# Mutations in a minibinder against the Boloprevirus coat protein

The site on the Boloprevirus coat protein mixes nonpolar side chains with lysines and arginines, largely along β-strands. A binder must cover the nonpolar surface without stranding those charges or nearby backbone groups. Here a 78-residue helical minibinder was mutated, and each design was compared with the best so far, called the parent. Binding was never measured: all structures and outcomes below are computed predictions.

Target sequence: MITNMSNVVLPDAAATPVNQTFTPASRVAENTARWLSKPASGSLLGAKALQLSIREPADPESGVYREVVTLAVPKLDTSVPNAPKVIGIGRAKTEYIFPASFTTQEKKDLVKMHEQSMLLGSATSLGDNIVDGSLPY

Starting binder: SWYSIFLFKVLYKAFQSALEKNDKDEMKALLASSNIVIADAVQASVSDDDSEEEEEEFDKTLDALQDAMREAHKALSQ

Modelled complex:
């Protein structure tokens, strides 16, 4: 559990995975934390942004908690000197909707099953289907 | 967001005006501010509420602004 704003280190999917370090940024809203991973060149336009948002229900006894993780990954064209251009943004968004009635264990099970459904290189997961844009038969 | 789209359009028009006038001081100022605006917008480009139409318009207007920025860079490098 991340309790204080500290670095988040996430490996990529390179053949030898490369750790991507996301360092804390200014809080963007009361309920939203942001981390940034800047490329070695230091270009601000190329920074990856990781966010966690937590939305509590108005009625904690009967509503839902909405907990969202987002990742924005820009792609730069640096072929023109001194004029980098963002030519695309990879966007990932995960929203967990927990009924107020969920126990901690039920939340953990939901998060775990969802995490495991996205594994790359597994015949029993959907990660490769997502990358290839393919539905199973 | 629609706010980012609005800012991109405003900056695009400002670049077109500066380019028509060959106002190099204004081009430099706009480049500096546009880089900050774009970086902030990219970092916040995933939202709970954004529609597919918002995302498409975001990408379109960002592309247009950055093309104008490249024209300004070219004009300044003469």
């Amino acid at each position: 559990m991340i309790t204080n704003m500290s670095n988040v280190v996430l490996p990529d999917a390179a053949a030898t995975p490369v750790n991507q370090t996301f360092t804390p940024a200014s809080r963007v809203a009361e309920n939203t934390a942001r981390w940034l991973s800047k490329p070695a060149s230091g270009s601000l336009l190329g920074a990856k942004a990781l966010q966690l948002s937590i939305r509590e229900p108005a009625d904690p006894e009967s509503g839902v908690y909405r907990e969202v993780v987002t990742l924005a990954v820009p792609k730069l064209d640096t072929s023109v000197p001194n004029a980098p251009k963002v030519i695309g943004i990879g966007r990932a968004k995960t929203e967990y909707i927990f009924p107020a009635s969920f126990t901690t264990q039920e939340k953990k099970d939901l998060v775990k099953m969802h995490e495991q459904s996205m594994l790359l290189g597994s015949a029993t997961s959907l990660g490769d289907n997502i990358v290839d844009g393919s539905l199973p038969y | 967001s629609w706010y980012s789209i609005f800012l991109f359009k405003v900056l695009y028009k400002a670049f077109q005006s500066a380019l028509e006038k060959n106002d190099k001081d204004e081009m430099k100022a706009l480049l500096a501010s546009s880089n900050i605006v774009i970086a902030d917008a990219v970092q916040a480009s995933v939202s709970d509420d954004d529609s597919e139409e918002e995302e498409e318009e975001f990408d379109k207007t960002l592309d247009a602004l950055q093309d104008a920025m490249r024209e300004a860079h070219k004009a300044l490098s003469q």

Mutations always refer to the binder, and residues of the coat protein are marked as the target's.

## Q43E + V46L + D63L

This design was predicted to be severely damaging and gave no reliable complex. In the parent, Q43 on helix 2 lay against target L36 and A49, loop residue V46 against target T70, A72, R91 and K93, and D63 on helix 3 paired with target K85. Charge beside nonpolar residues, added bulk or the lost salt bridge could each have been responsible.

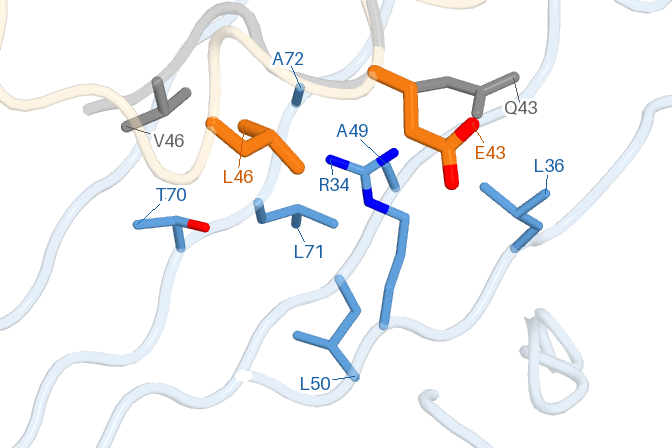
V46L and Q43E overlaid on the parent's pose near target L36, A49, T70 and A72, with old side chains gray, new ones orange and target residues blue. Each close-up shows one of several predicted models, with close polar atoms joined by dashes; a bond that most other predictions lack is treated as absent in the text.

## S45L + D48N + Q66E

These mutations came out behind in the prediction, with no dependable placement of the binder. Loop residue S45 had only grazed the target, but D48N removed the charge that paired with target R55. Q66E removed a side-chain donor, which may have mattered because Q66 had hydrogen-bonded to the backbone of target V86.

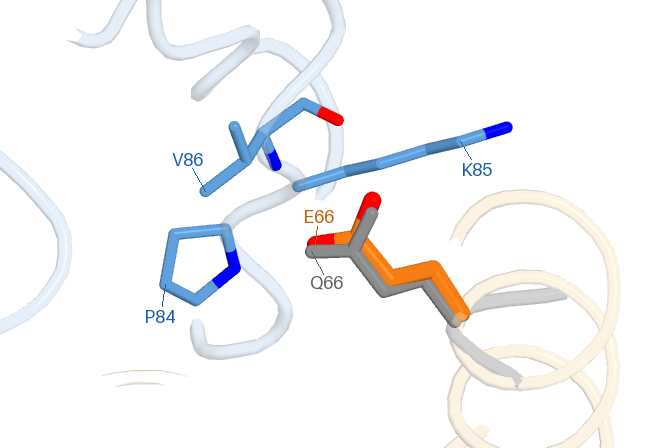
Q66E overlaid on the parent's pose beside target P84, K85 and V86.

## A39V

A39V was predicted to be tolerated. On helix 2, alanine had touched target L44, and the larger valine also reached target L45. Contacts shifted around binder Q43 and V46, with no net benefit, and the parent was kept.

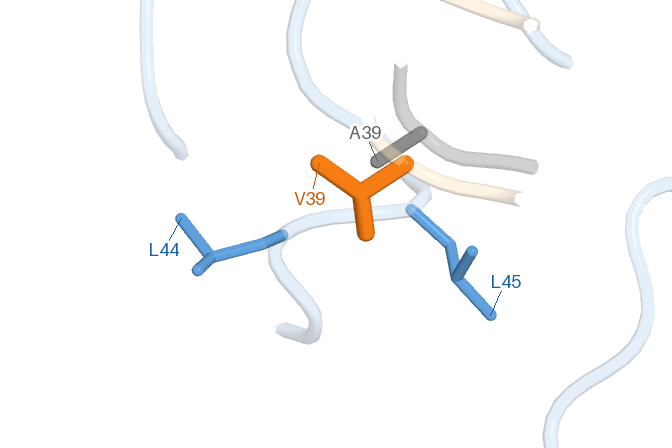
A39V beside target L44 and L45.

## K28R + S45Q + D48P

The prediction put this design level with the parent, which was retained. Q45 lay against target I89 and hydrogen-bonded to target R91. P48 gave up the salt bridge to target R55 and the backbone bond to target K93 but met target V68, so gains and losses may have cancelled. Position 28 stayed clear of the target.

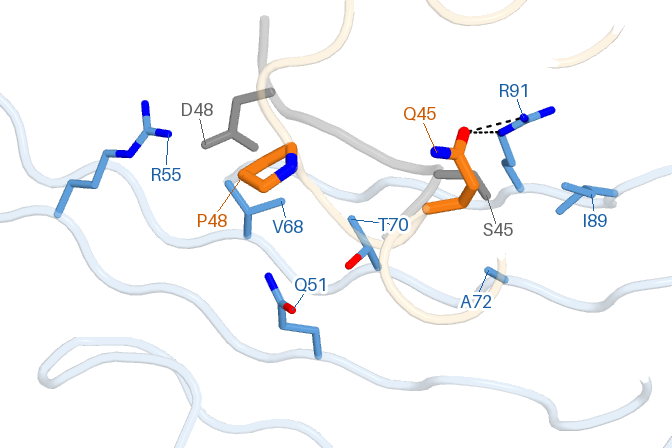
D48P and S45Q near target R55, V68, I89 and R91.

## S1D + L19M + R70Q

This combination fell far behind in the prediction, and its binding mode was uncertain. S1 and L19 had made no steady target contact, whereas R70 on helix 3 had formed a salt bridge with target D77 and hydrogen bonds to the backbone of target D77 and A83. The shorter, neutral glutamine was the likeliest cause, although it was not tested alone.

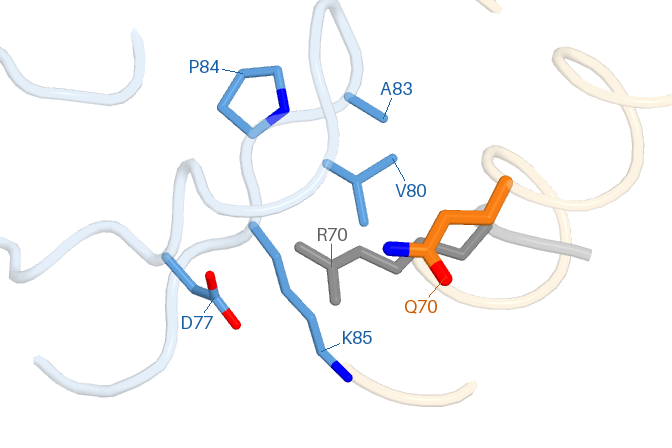
R70Q near target D77, V80, A83 and K85.

## A39V + A44G + E55Y

Together these were predicted to be advantageous, and the design became the parent. V39 again spanned target L44 and L45, while G44 only brushed the surface. On helix 3, E55 had lacked a steady partner, but tyrosine lay against target R91, as aromatic rings often do with arginine. Binder F58 and L62 gained contact with target I89 and V86, respectively, and the S45 backbone bonded to target R91. Since A39V alone had been neutral, the gain probably required one or both of the other mutations.

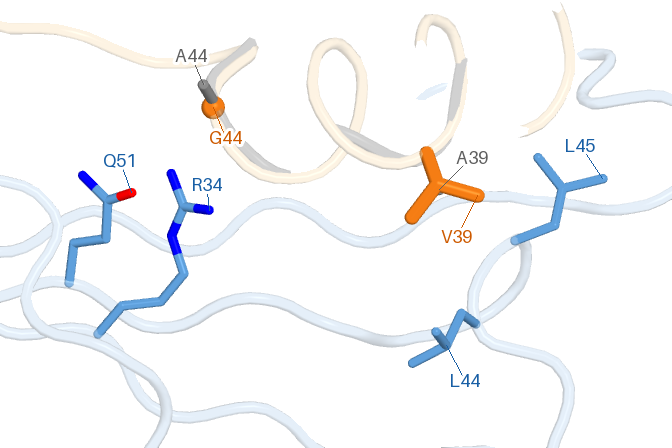
A39V and A44G with target R34, L44, L45 and Q51.

## D25K + V46A + S47N

The prediction placed this design behind the parent. A46 left the contacts valine had made with target A72, R91 and K93, and both it and N47 met target Q51. Binder D48 and D59 lost their salt bridges to target R55 and R91, suggesting that the loop had settled less favorably. Position 25 remained outside the interface.

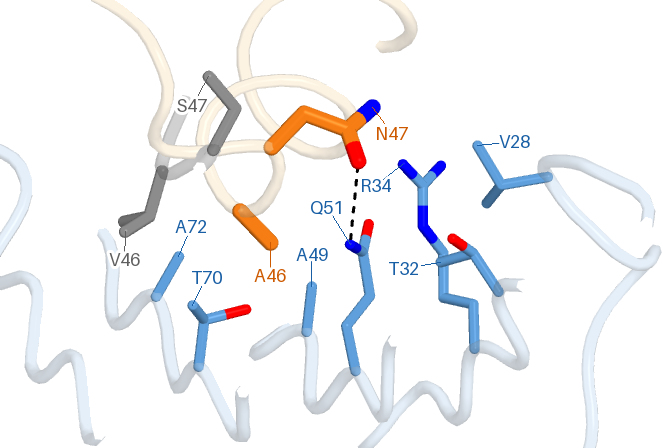
V46A and S47N near target Q51, T70 and A72.

## D48P

On its own, D48P came out ahead in the prediction and was carried forward. Proline rested against target V68 and kept the backbone hydrogen bond to target K93. Neighboring binder D49 took over the salt bridge to target R55, and binder Y55 gained a hydrogen bond to target K93. Proline thus appeared to add nonpolar contact, and perhaps loop rigidity, without sacrificing the charge pair. Its earlier neutral showing had involved a different parent and accompanying mutations.

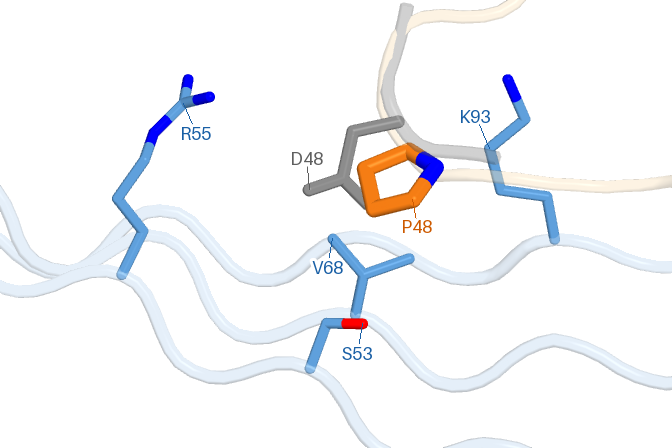
D48P with target R55, V68 and K93.

## V46A + S51T + A64E

This set was predicted to be damaging. A46 still touched target A72 and R91 but no longer reached target T70 or K93, and the backbone bonds from binder S47 and P48 to target K93 disappeared. Positions 51 and 64 had no steady target contact before or after.

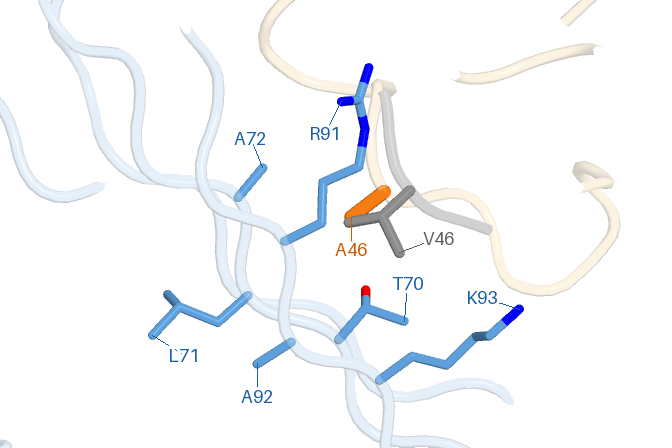
V46A near target T70, A72, R91 and K93.

## S4A + D40E + V46A

Here too the design came out behind in the prediction. A46 lost the same contacts, and the loop again released target K93. A4 was outside the interface, E40 only skimmed target R34, and added contact between binder Y55 and target K93 did not compensate.

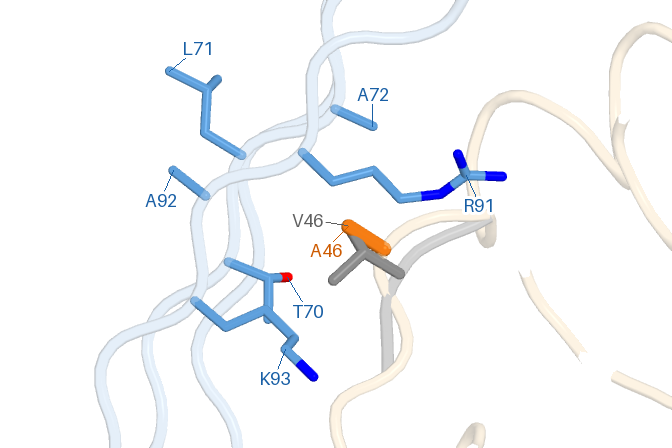
V46A beside target T70, A72, R91 and K93.

## V46A

V46A alone was predicted to be damaging. It reproduced the loss of the loop's backbone bonds to target K93, so it was sufficient to account for the two preceding results. In this parent, valine's branched side chain probably helped seat the loop against the strands.

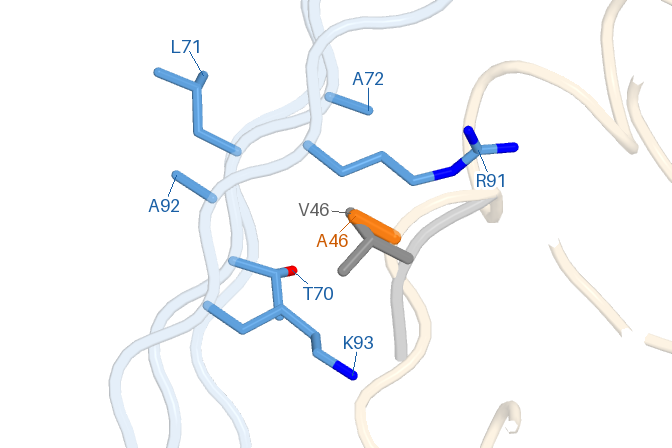
V46A with target T70, A72, R91 and K93.

## D49E + Y55M + D67E

These mutations were predicted to be strongly damaging. E49 and E67 preserved the salt bridges to target R55 and K85, respectively. M55 still touched target R91 but lacked tyrosine's hydrogen bond to target K93. Losing the ring and its hydroxyl was a plausible cause, though the longer acids may also have contributed.

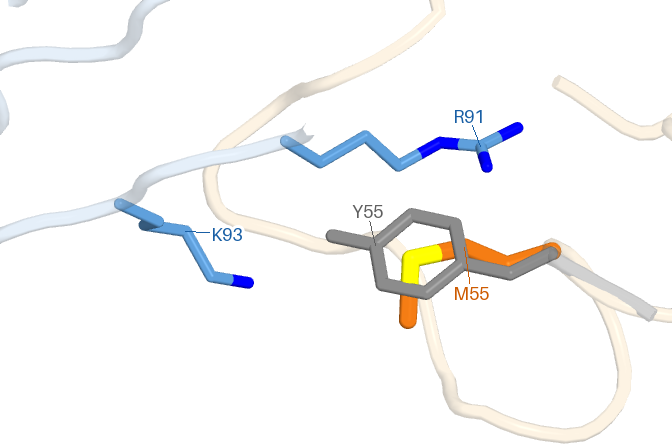
Y55M beside target R91 and K93.

## V46A + S47N + A75I

This design came out ahead in the prediction and replaced the parent. A46 again touched only target A72 and R91, N47 scarcely reached target K93, and the loop's backbone bonds to that lysine were lost. However, binder P48 gained contact with target T70, Y55 lay against target K93, and H73 bonded to the backbone of target P81. I75, on helix 3, had no steady target contact. The contacts did not fully explain the reversal: V46A had been damaging alone, and also with S47N and D25K in an earlier parent, so the benefit belonged to this combination and background.

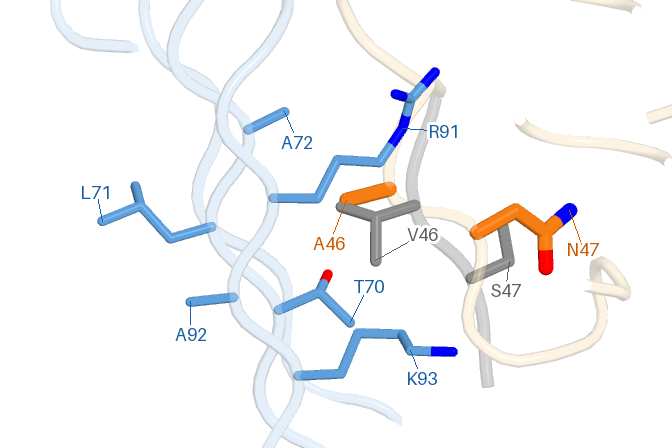
V46A and S47N near target T70, A72, R91 and K93.

## Y55R

Y55R trailed the parent by a wide margin in the prediction. Tyrosine had lain against target R91 and K93 and hydrogen-bonded to the latter. Arginine lost the lysine contacts and put a positive charge beside target R91, where repulsion was likely, and binder A46 shifted away from target A72 and R91.

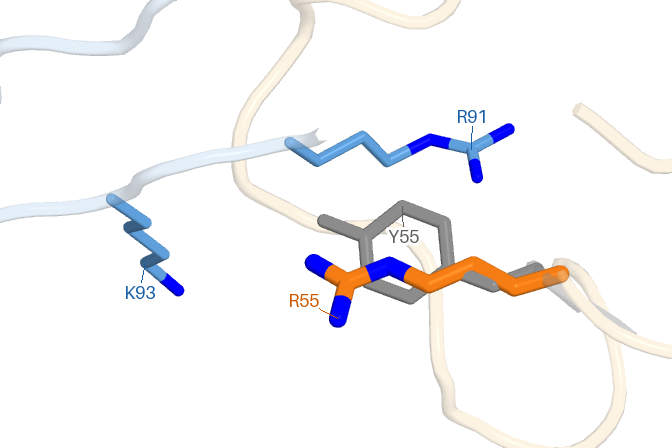
Y55R beside target R91 and K93.

## I38S

I38S was predicted to be highly damaging, leaving no trustworthy model of the complex. I38 on helix 2 had lain against target L45. Small, polar serine presumably could not replace this hydrophobic contact, even with binder V39 next door.

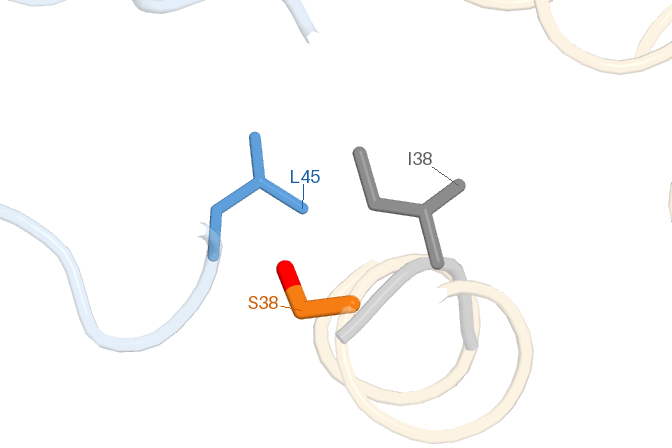
I38S overlaid on the parent's pose beside target L45.

## Q43T + F58M + Q66G

The prediction left this design far behind. T43 kept contact with target L36 and added target A49, but M58 only grazed target I89, which phenylalanine had rested against. G66 lost the contact and hydrogen bond with target V86, and glycine may also have destabilized helix 3. The individual effects were not separated.

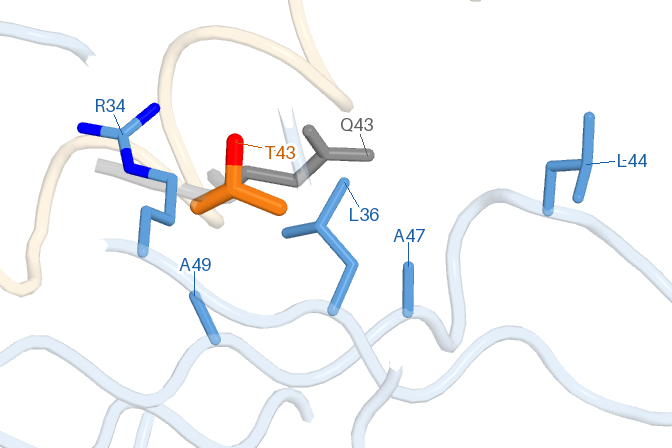
Q43T near target R34, L36 and A49.

## S45N + N47Y + Q66A

This combination was predicted to be very damaging, and the binder could not be placed reliably. S45 had touched target I89 and bonded through its backbone to target R91, while N47 had made little contact. Larger side chains may have disturbed the loop, and A66 lacked the amide that had reached the backbone of target V86.

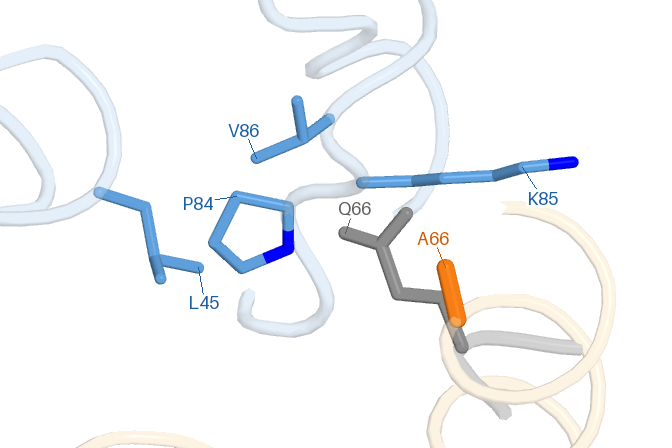
Q66A near target P84, K85 and V86.

## Q43L + P48A + D49A

These mutations came out far behind in the prediction. L43 touched target L36 and A49, but A48 lost proline's contacts with target V68 and T70, and binder A49 could not pair with target R55. Binder I38 also left target L45, and Y55 lost its hydrogen bond to target K93, suggesting that the disturbance spread beyond the loop.

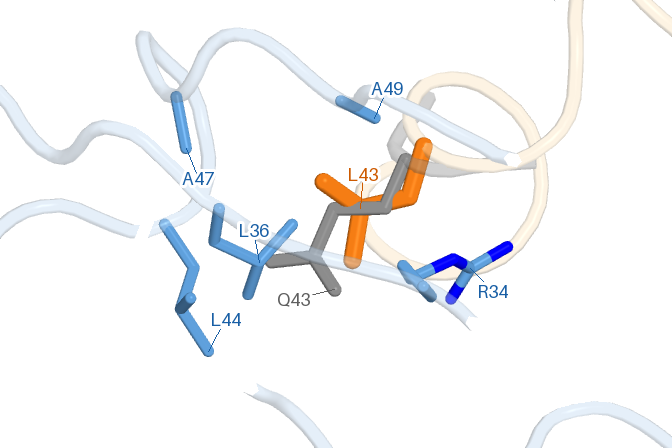
Q43L near target R34, L36 and A49.

## Final design

The best design was the one produced by V46A + S47N + A75I. It carried A39V + A44G + V46A + S47N + D48P + E55Y + A75I, came out far ahead of the start in the prediction, and had a confidently modelled interface.

Final binder: SWYSIFLFKVLYKAFQSALEKNDKDEMKALLASSNIVIVDAVQGSANPDDSEEEYEEFDKTLDALQDAMREAHKILSQ

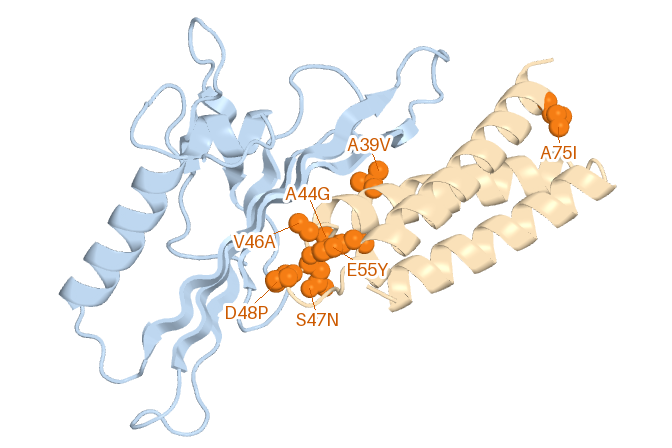
The final complex, with the target pale blue, the binder pale orange and side chains that differ from the start as orange spheres.

## What the predictions favored

On helix 2, the predictions favored a sizeable hydrophobic residue at binder position 38 against target L45, with alanine or valine acceptable at 39. In the loop, they favored proline at 48 against target V68 and T70, with an acid at 49 for target R55. Position 46 depended on context: valine was preferred to alanine except alongside N47 and I75 in the proline-containing binder.

On helix 3, tyrosine at 55 suited target R91 and K93, while F58 and L62 covered target I89 and V86. Binder D59 paired with target R91, D63 and D67 with target K85, and R70 with target D77, while Q66 and R70 bonded to target backbone. Every design that replaced Q43, D63, Q66 or R70 fell behind, though always with other mutations present. The clearest things to avoid were a small polar residue at 38, a positive charge at 55, and shrinking V46 on its own.